Designing a minibinder against a tRNA intron endonuclease domain

The target is a tRNA intron endonuclease catalytic domain-containing protein from Thermoprotei, and the sequence used may be a single domain of it. Enzymes of this family cut introns out of precursor tRNAs. The binder is a minibinder of 90 residues. Every structure and every outcome described here was computed, not measured in a laboratory, so each statement about binding is a prediction.

Target sequence: MGKCNEARLHENKLECVDSEEALDFFDAVYRAKKGSLKIKDNEGKELSWFEVIFNRAKEEPNTWILFSVYYDLRERGRSVREGPFPNTLELISNEKPYAFVFVVEETVKFEIVNLVQWLDLSRRFGREVIVAIVDKHGDVSYYSMERFS

Starting binder sequence: MKRYEFIVIRNPASDGGVSLLIAIDDDGRAYAKLVDSGFNVEAPDRAIEDFEELDDELFERIRRAFARRRRDDEALDRFFERLRERRRRR

The two are predicted to dock like this:
Amino acid sequence: MGKCNEARLHENKLECVDSEEALDFFDAVYRAKKGSLKIKDNEGKELSWFEVIFNRAKEEPNTWILFSVYYDLRERGRSVREGPFPNTLELISNEKPYAFVFVVEETVKFEIVNLVQWLDLSRRFGREVIVAIVDKHGDVSYYSMERFS
Amino acid sequence: MKRYEFIVIRNPASDGGVSLLIAIDDDGRAYAKLVDSGFNVEAPDRAIEDFEELDDELFERIRRAFARRRRDDEALDRFFERLRERRRRR
């Protein structure tokens, strides 16, 4: 099975056209940004990684900050995938998720009840909790969060 | 007796950083305190005397305190590796 070199974008979903590799959206965009995968629309026009994120962000505005954190984690050598909840990524090791990364924009306020909910979710799934905050310059800060007592 | 749920948020990037302690009471009210990194928290029955009510002004002050830290890529890499190793032991 060869590694995917070209993908087709249709309705914000990516499908490999030159192999049977199942593509994760952010992994495909990451590879496109690095220059190792080409993305084309239904008309065969090549799309940049930026255009692909832009298209998805029209319907899911959090796509920008999610990809910012995704990219930063990949550049740090971490295995990461899109998480099962809004604004969430997962860190993985040997195909097992071990941490949720909850992504927050610096300028967007969130309620303390969300922190409790994130801790409850993470305990339920046996995951560690990371909060990633994206500032207005696109820089990412990471914090661990845990419950005591 | 008043019960509190305690949450710790830590900046893993440096030994000289700050941590945020949050206490949430039974009514859902939140109180917070900034502490030096490495502070050991006991879970006492009334450990919130020096906490402040967590409002927008305190939240902004906390955000600025956390943002003043220099990013330490080596410390972050060690943090992510320790986190992965902790999960493996479980």

The site on the target has three parts. The first is an exposed strand, from Ser141 to Phe148, rich in aromatic and hydrophobic side chains. The second is a hydrophobic helix patch containing Ile112, Leu115 and Leu119, with Lys109 and Phe110 in the loop before it. The third is a mixed surface where Ile130 and Tyr98 lie among charged residues such as Arg76, Arg78 and Glu128. In the starting model, the binder's first strand pairs with the target's exposed strand through backbone hydrogen bonds at Phe6, Val8 and Arg10. Its first helix lies near Lys109, Phe110 and Tyr143, and its second helix covers the mixed surface. In each round, one replacement was made in the best design so far.

The first round tested Arg71→Ser, in the loop between the binder's two helices. The replacement is predicted to strengthen binding, and it became the best design so far. Arg71 had formed a salt bridge with the target's Asp72 but also sat close to the like-charged Arg76. Ser71 makes no steady contact. Relief from that repulsion may have outweighed the lost salt bridge. The neighboring Arg70 also gained salt bridges with the target's Glu106 and Asp135.

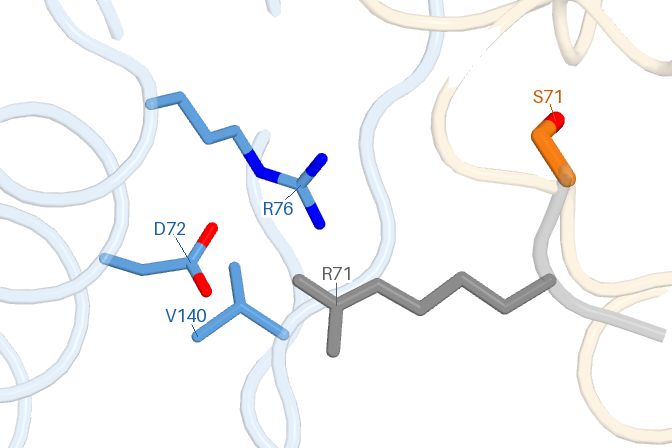
Close-up of Arg71→Ser, with the old side chain in gray, the new one in orange and the target's Asp72, Arg76 and Val140 in blue. Each close-up shows one of several predicted models, with close polar atoms joined by dashes; some don't hold up in repeat predictions, and the text doesn't count them.

The next round kept Ser71 and tried Phe6→Pro, in the middle of the binder's first strand. It ranked far lower, so the best design so far was unchanged. In the model, Pro6 still hydrogen-bonds through its backbone to the target's Phe148 and still touches that residue's side chain. What it lacks is the aromatic ring, and proline is also generally a poor fit within a strand, which probably explains the large drop.

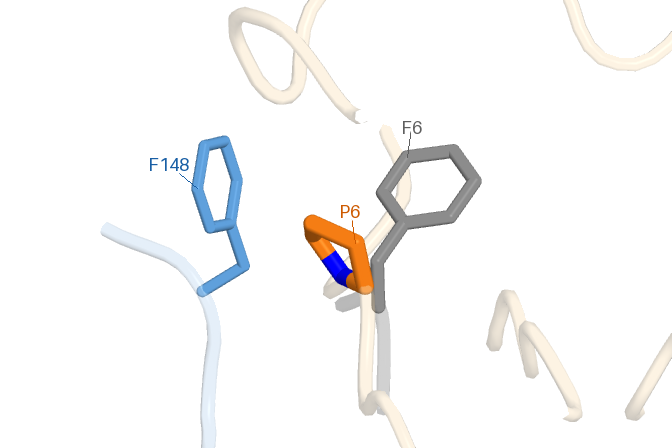
Close-up of Phe6→Pro beside the target's Phe148.

Glu81→Asp came next, on the second helix. The prediction put it about level with the best design so far, and it was not carried forward. Glu81 forms a salt bridge with the target's Arg78, and Asp81 forms the same one. Since the negative charge is kept, a near-neutral result is reasonable.

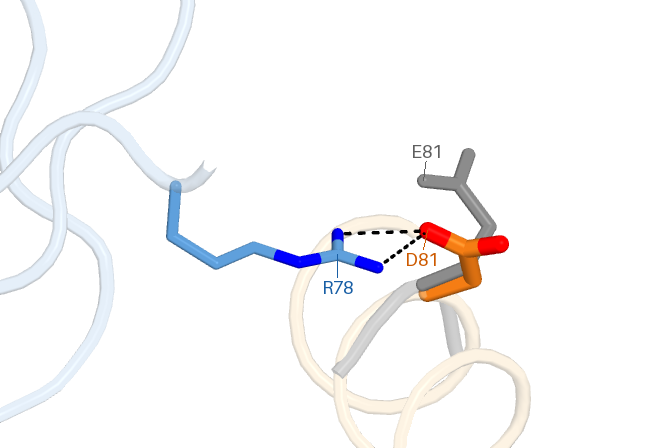
Close-up of Glu81→Asp facing the target's Arg78.

Pro12→Leu changed the loop that follows the first strand. It came out behind in the prediction and was set aside. Both the proline and the leucine make only slight contact with the target's Tyr142, so the contacts do not account for the loss.

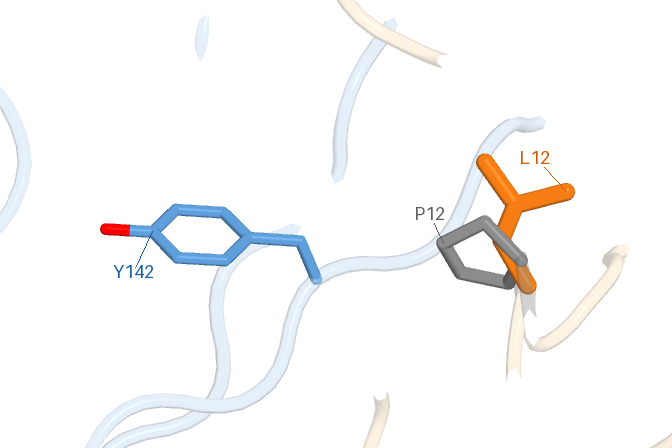
Close-up of Pro12→Leu near the target's Tyr142.

Phe59→Ala, on the first helix, is predicted to weaken binding, and the best design so far stood. Phe59 had rested against the target's Lys109 and Phe110, whereas Ala59 reaches nothing steadily. The likely cause is the loss of a large hydrophobic side chain from a hydrophobic spot.

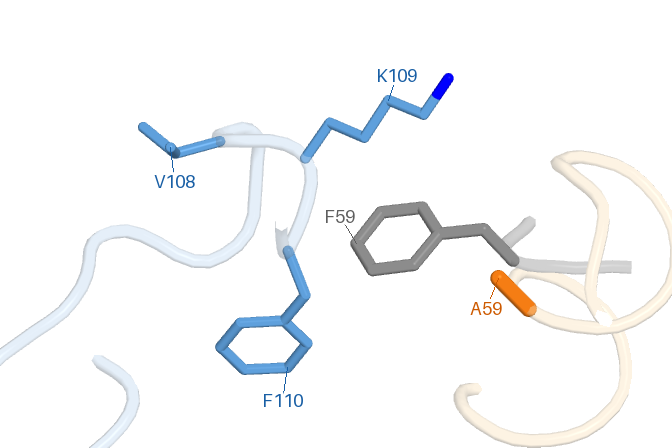
Close-up of Phe59→Ala with the target's Val108, Lys109 and Phe110.

Arg87→Ile was tried near the end of the second helix. It fell far behind in the prediction and was dropped. Both side chains lie against the target's Tyr98, so that contact was not what changed. Isoleucine does lack arginine's positive charge, which may matter with the target's acidic Glu128 in this region.

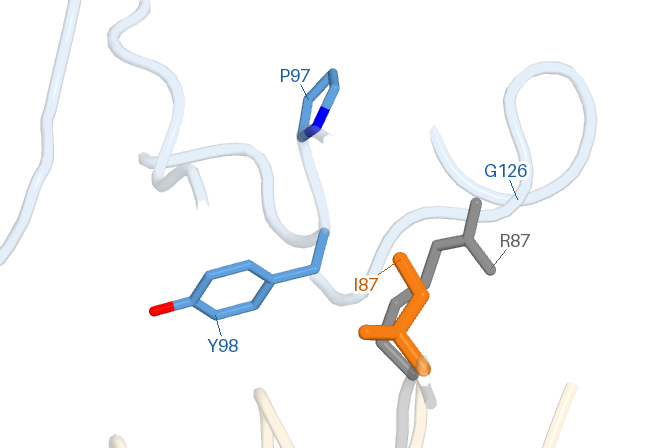
Close-up of Arg87→Ile with the target's Pro97, Tyr98 and Gly126.

Phe59→Leu returned to the first helix with a smaller cut in size than alanine had made. It ranked about the same as the best design so far, which remained in place. Leu59 has only light contact with the target's Phe110 and no longer lies against Lys109. Even so, it keeps a fair-sized hydrophobic side chain, which may be why it held up where alanine did not.

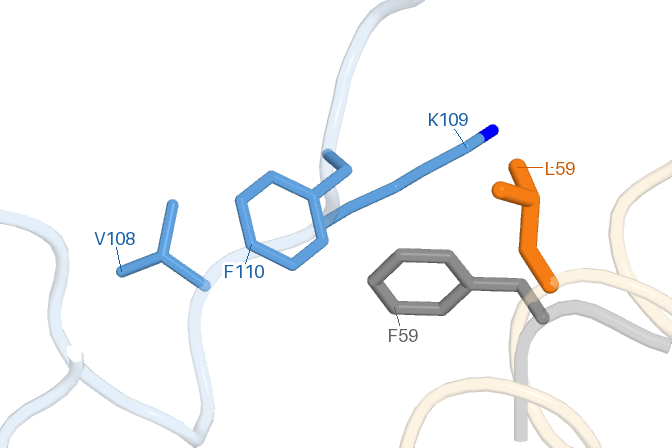
Close-up of Phe59→Leu with the target's Val108, Lys109 and Phe110.

Ile9→Gln placed a polar side chain on the first strand. The predicted loss was large, and the edit was not kept. Ile9 sits against the target's Tyr143 and Met145. With Gln9, the modeling gave no placement firm enough to read contacts from. A polar amide is probably a poor substitute for a hydrophobic side chain here.

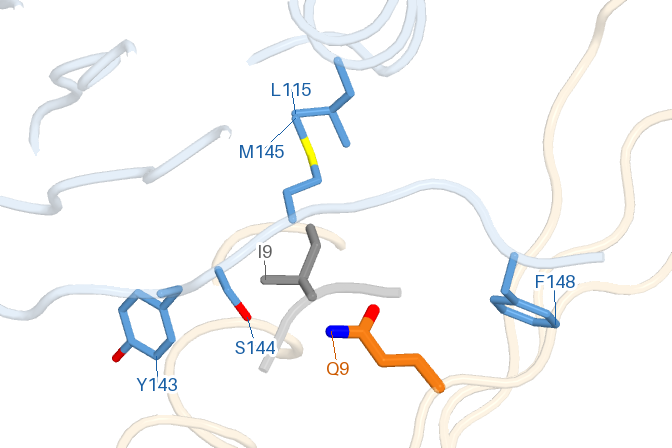
Close-up of Ile9→Gln, the variant laid onto the earlier design's pose, with the target's Leu115, Tyr143, Ser144, Met145 and Phe148.

Leu83→Tyr enlarged a side chain on the second helix. It ranked far lower, and the best design so far was retained. Leu83 had touched the target's Glu128 and Ile130; Tyr83 still meets Glu128 but exchanges Ile130 for Ser144. The bulkier, more polar ring seems to suit this small hydrophobic spot less well. Contacts made by Arg70 also disappeared from the model.

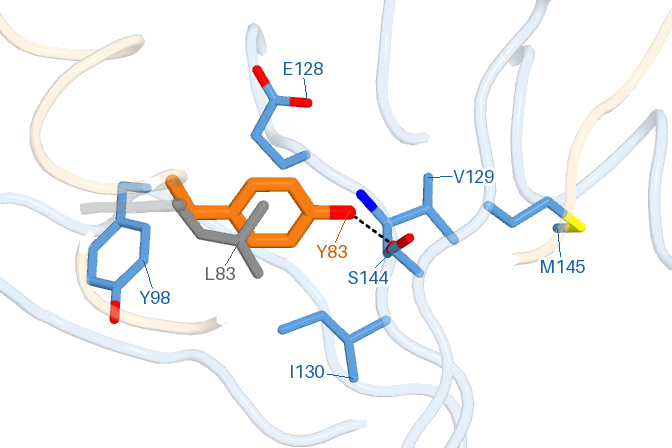
Close-up of Leu83→Tyr with the target's Tyr98, Glu128, Val129, Ile130, Ser144 and Met145.

Glu5→Lys reversed a charge near the start of the first strand. It is predicted to weaken binding, and it was not carried forward. Glu5 forms a salt bridge with the target's Arg147, whereas Lys5 brings a second positive charge close to that arginine. Repulsion in place of attraction is the probable reason.

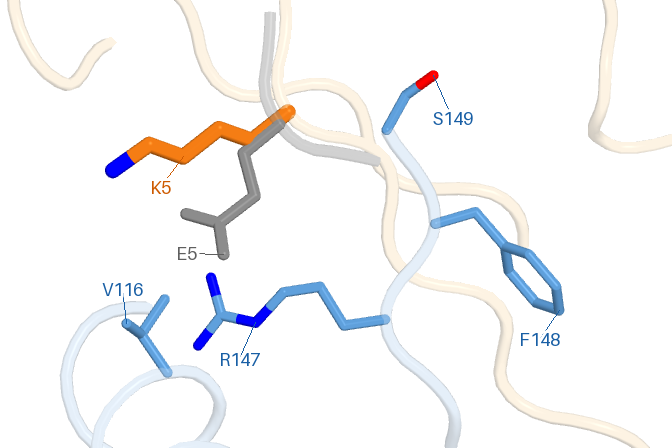
Close-up of Glu5→Lys with the target's Val116, Arg147, Phe148 and Ser149.

Arg87→Glu came back to the second helix, this time reversing the charge. It too came out behind, though not by as much as isoleucine had, and the best design so far stayed as it was. Glu87 still lies against the target's Tyr98. As with isoleucine, the positive charge is gone, a plausible cause of both losses, but the contacts do not show why isoleucine fared worse.

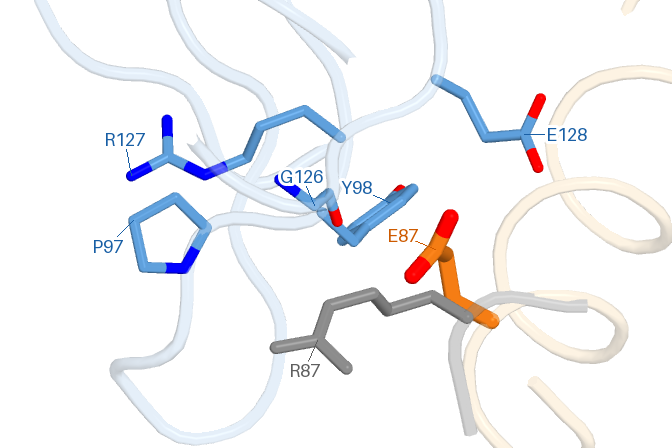
Close-up of Arg87→Glu with the target's Pro97, Tyr98, Gly126, Arg127 and Glu128.

Leu83→Glu put a negative charge where tyrosine had been tried. The prediction again showed a large loss, and the edit was rejected. Glu83 still touches the target's Ile130 but now lies close to the like-charged Glu128. Repulsion between the two acids is the simplest explanation.

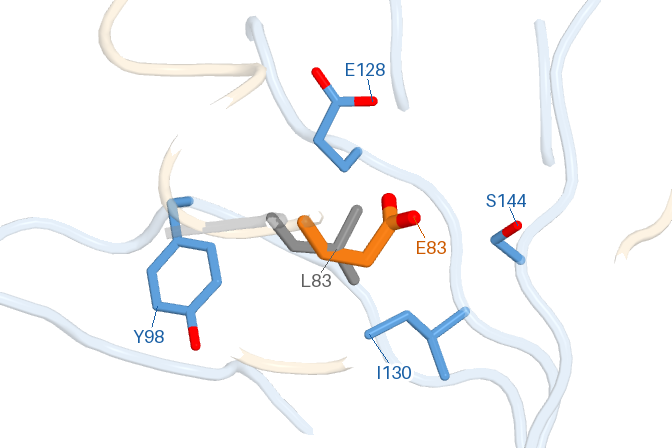
Close-up of Leu83→Glu with the target's Tyr98, Glu128, Ile130 and Ser144.

Asp56→Leu exchanged an acid for a hydrophobic residue at the start of the first helix. It ranked lower and was left behind. Asp56 had formed a salt bridge with the target's Lys109. Leu56 still rests against that lysine but cannot pair with its charge, which probably counts against it.

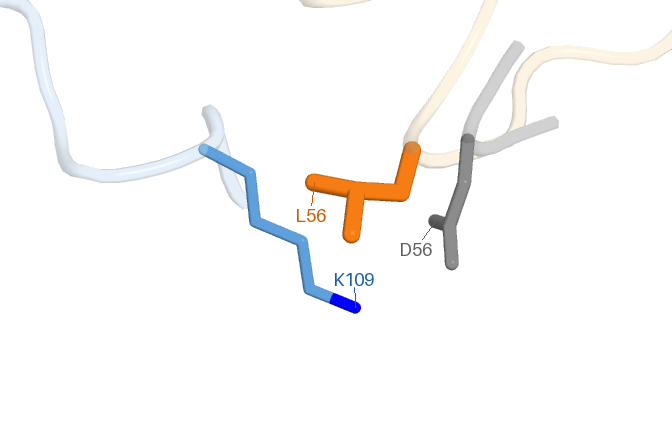
Close-up of Asp56→Leu beside the target's Lys109.

Phe66→Leu altered the end of the first helix. It comes out ahead in the prediction, and it was carried forward together with Ser71 as the best design so far. Phe66 had touched the target's Tyr143. Leu66 does so as well and also meets Ile133, while the backbone hydrogen bond to Tyr143 remains. The smaller aliphatic side chain may simply fit better between these two residues.

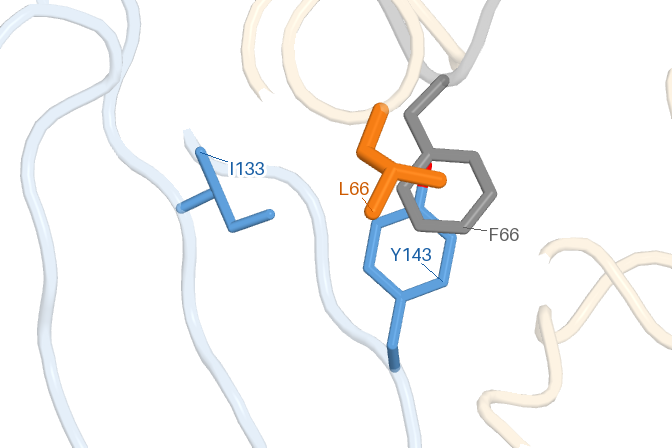
Close-up of Phe66→Leu with the target's Ile133 and Tyr143.

Pro12→Leu was then repeated in this new background. It ranked far lower, a bigger drop than before, and was again discarded. Pro12 now rests firmly against the target's Tyr142, while Leu12 makes only slight contact with Tyr142 and Ser144. That lost contact may contribute here, although it cannot explain the earlier result.

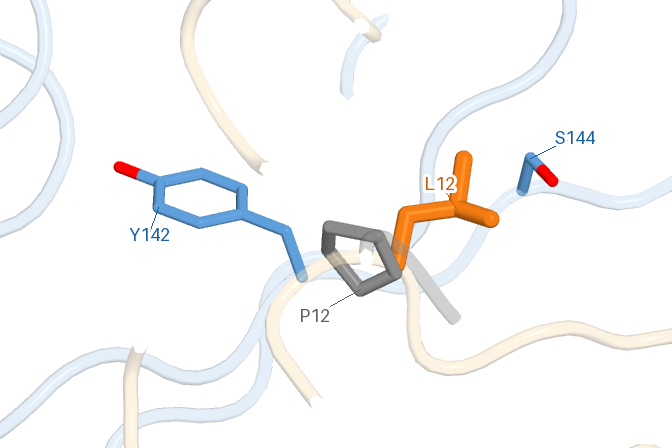
Close-up of Pro12→Leu in the newer background, with the target's Tyr142 and Ser144.

Leu83→Tyr was also repeated. It is once more predicted to weaken binding, plainly though less severely than before, and Leu83 was kept. Tyr83 gains a hydrogen bond to the target's Ser144 but again gives up Ile130. The new polar contact apparently does not make up for the lost hydrophobic one.

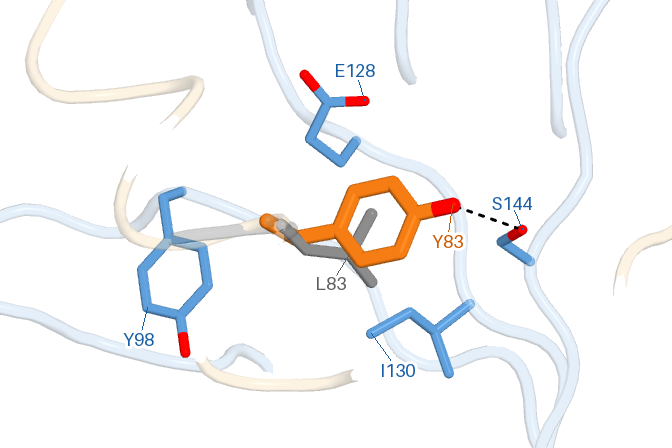
Close-up of Leu83→Tyr in the newer background, with the target's Tyr98, Glu128, Ile130 and Ser144.

Ala67→Ile added bulk near the end of the first helix. The result was a large predicted loss, and the best design so far was unchanged. Ala67 touches the target's Glu106 and Asp135, and its backbone hydrogen-bonds to Ser141. Ile67 keeps Glu106 and gains Ile133, but loses Asp135 and the hydrogen bond. The larger side chain is probably too big for this close-packed position.

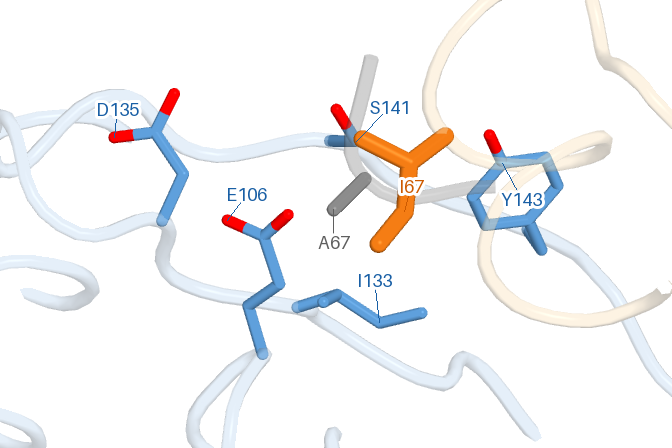
Close-up of Ala67→Ile with the target's Glu106, Ile133, Asp135, Ser141 and Tyr143.

Asp55→Thr changed the loop just before the first helix. It came out behind in the prediction and was not adopted. Neither side chain makes steady contact with the target, so the interface offers no clear reason for the loss.

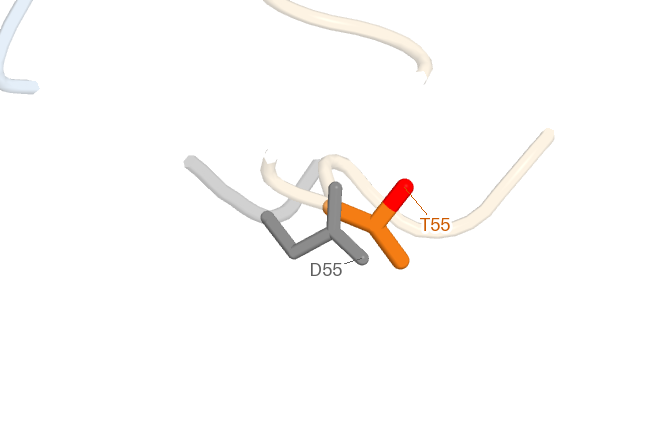
Close-up of Asp55→Thr, where no target residue is close enough to be drawn.

The best design overall is therefore the starting binder with Arg71→Ser/Phe66→Leu, which ranks far higher than the start in the prediction.

Final binder sequence: MKRYEFIVIRNPASDGGVSLLIAIDDDGRAYAKLVDSGFNVEAPDRAIEDFEELDDELFERIRRALARRRSDDEALDRFFERLRERRRRR

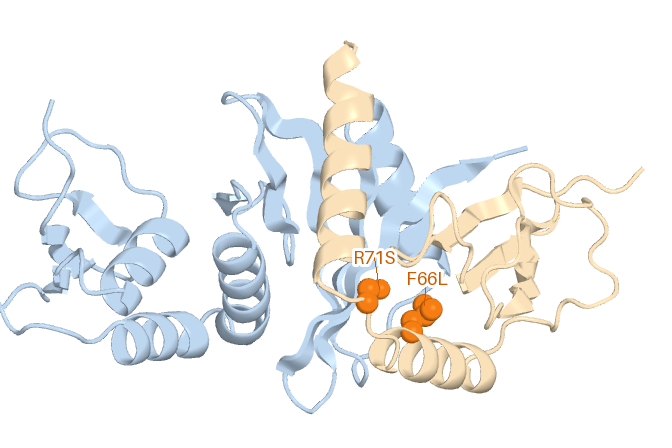
The whole final complex, with the target in pale blue, the binder in pale orange and the side chains that differ from the start as orange spheres.

Taken together, the predictions favor a binder that matches each part of this site with its own chemistry. Along the target's exposed strand, they favor a pairing strand with a hydrophobic residue at position 9, against Tyr143 and Met145, and phenylalanine rather than proline at position 6. An acid at position 5 suits Arg147, and one at position 56 suits Lys109. At position 81, either acid serves for Arg78.

On the first helix, position 59 needs a sizable hydrophobic side chain: phenylalanine and leucine ranked about equally, and alanine fell behind. Position 66 favors leucine over phenylalanine, between Ile133 and Tyr143, and position 67 favors a small residue. On the second helix, leucine at position 83 outranked both tyrosine and glutamate beside Ile130 and Glu128, and arginine at position 87 outranked both isoleucine and glutamate near Tyr98.

The predictions advise against placing like charges together, as with a lysine facing Arg147 or a glutamate facing Glu128. The gain from removing Arg71, close to Arg76, points the same way, though that arginine also had a favorable partner. They also advise against polar groups in the hydrophobic strand contacts and extra bulk where the helix packs closely. Pro12 and Asp55 are best left alone, although the contacts give little or no reason why.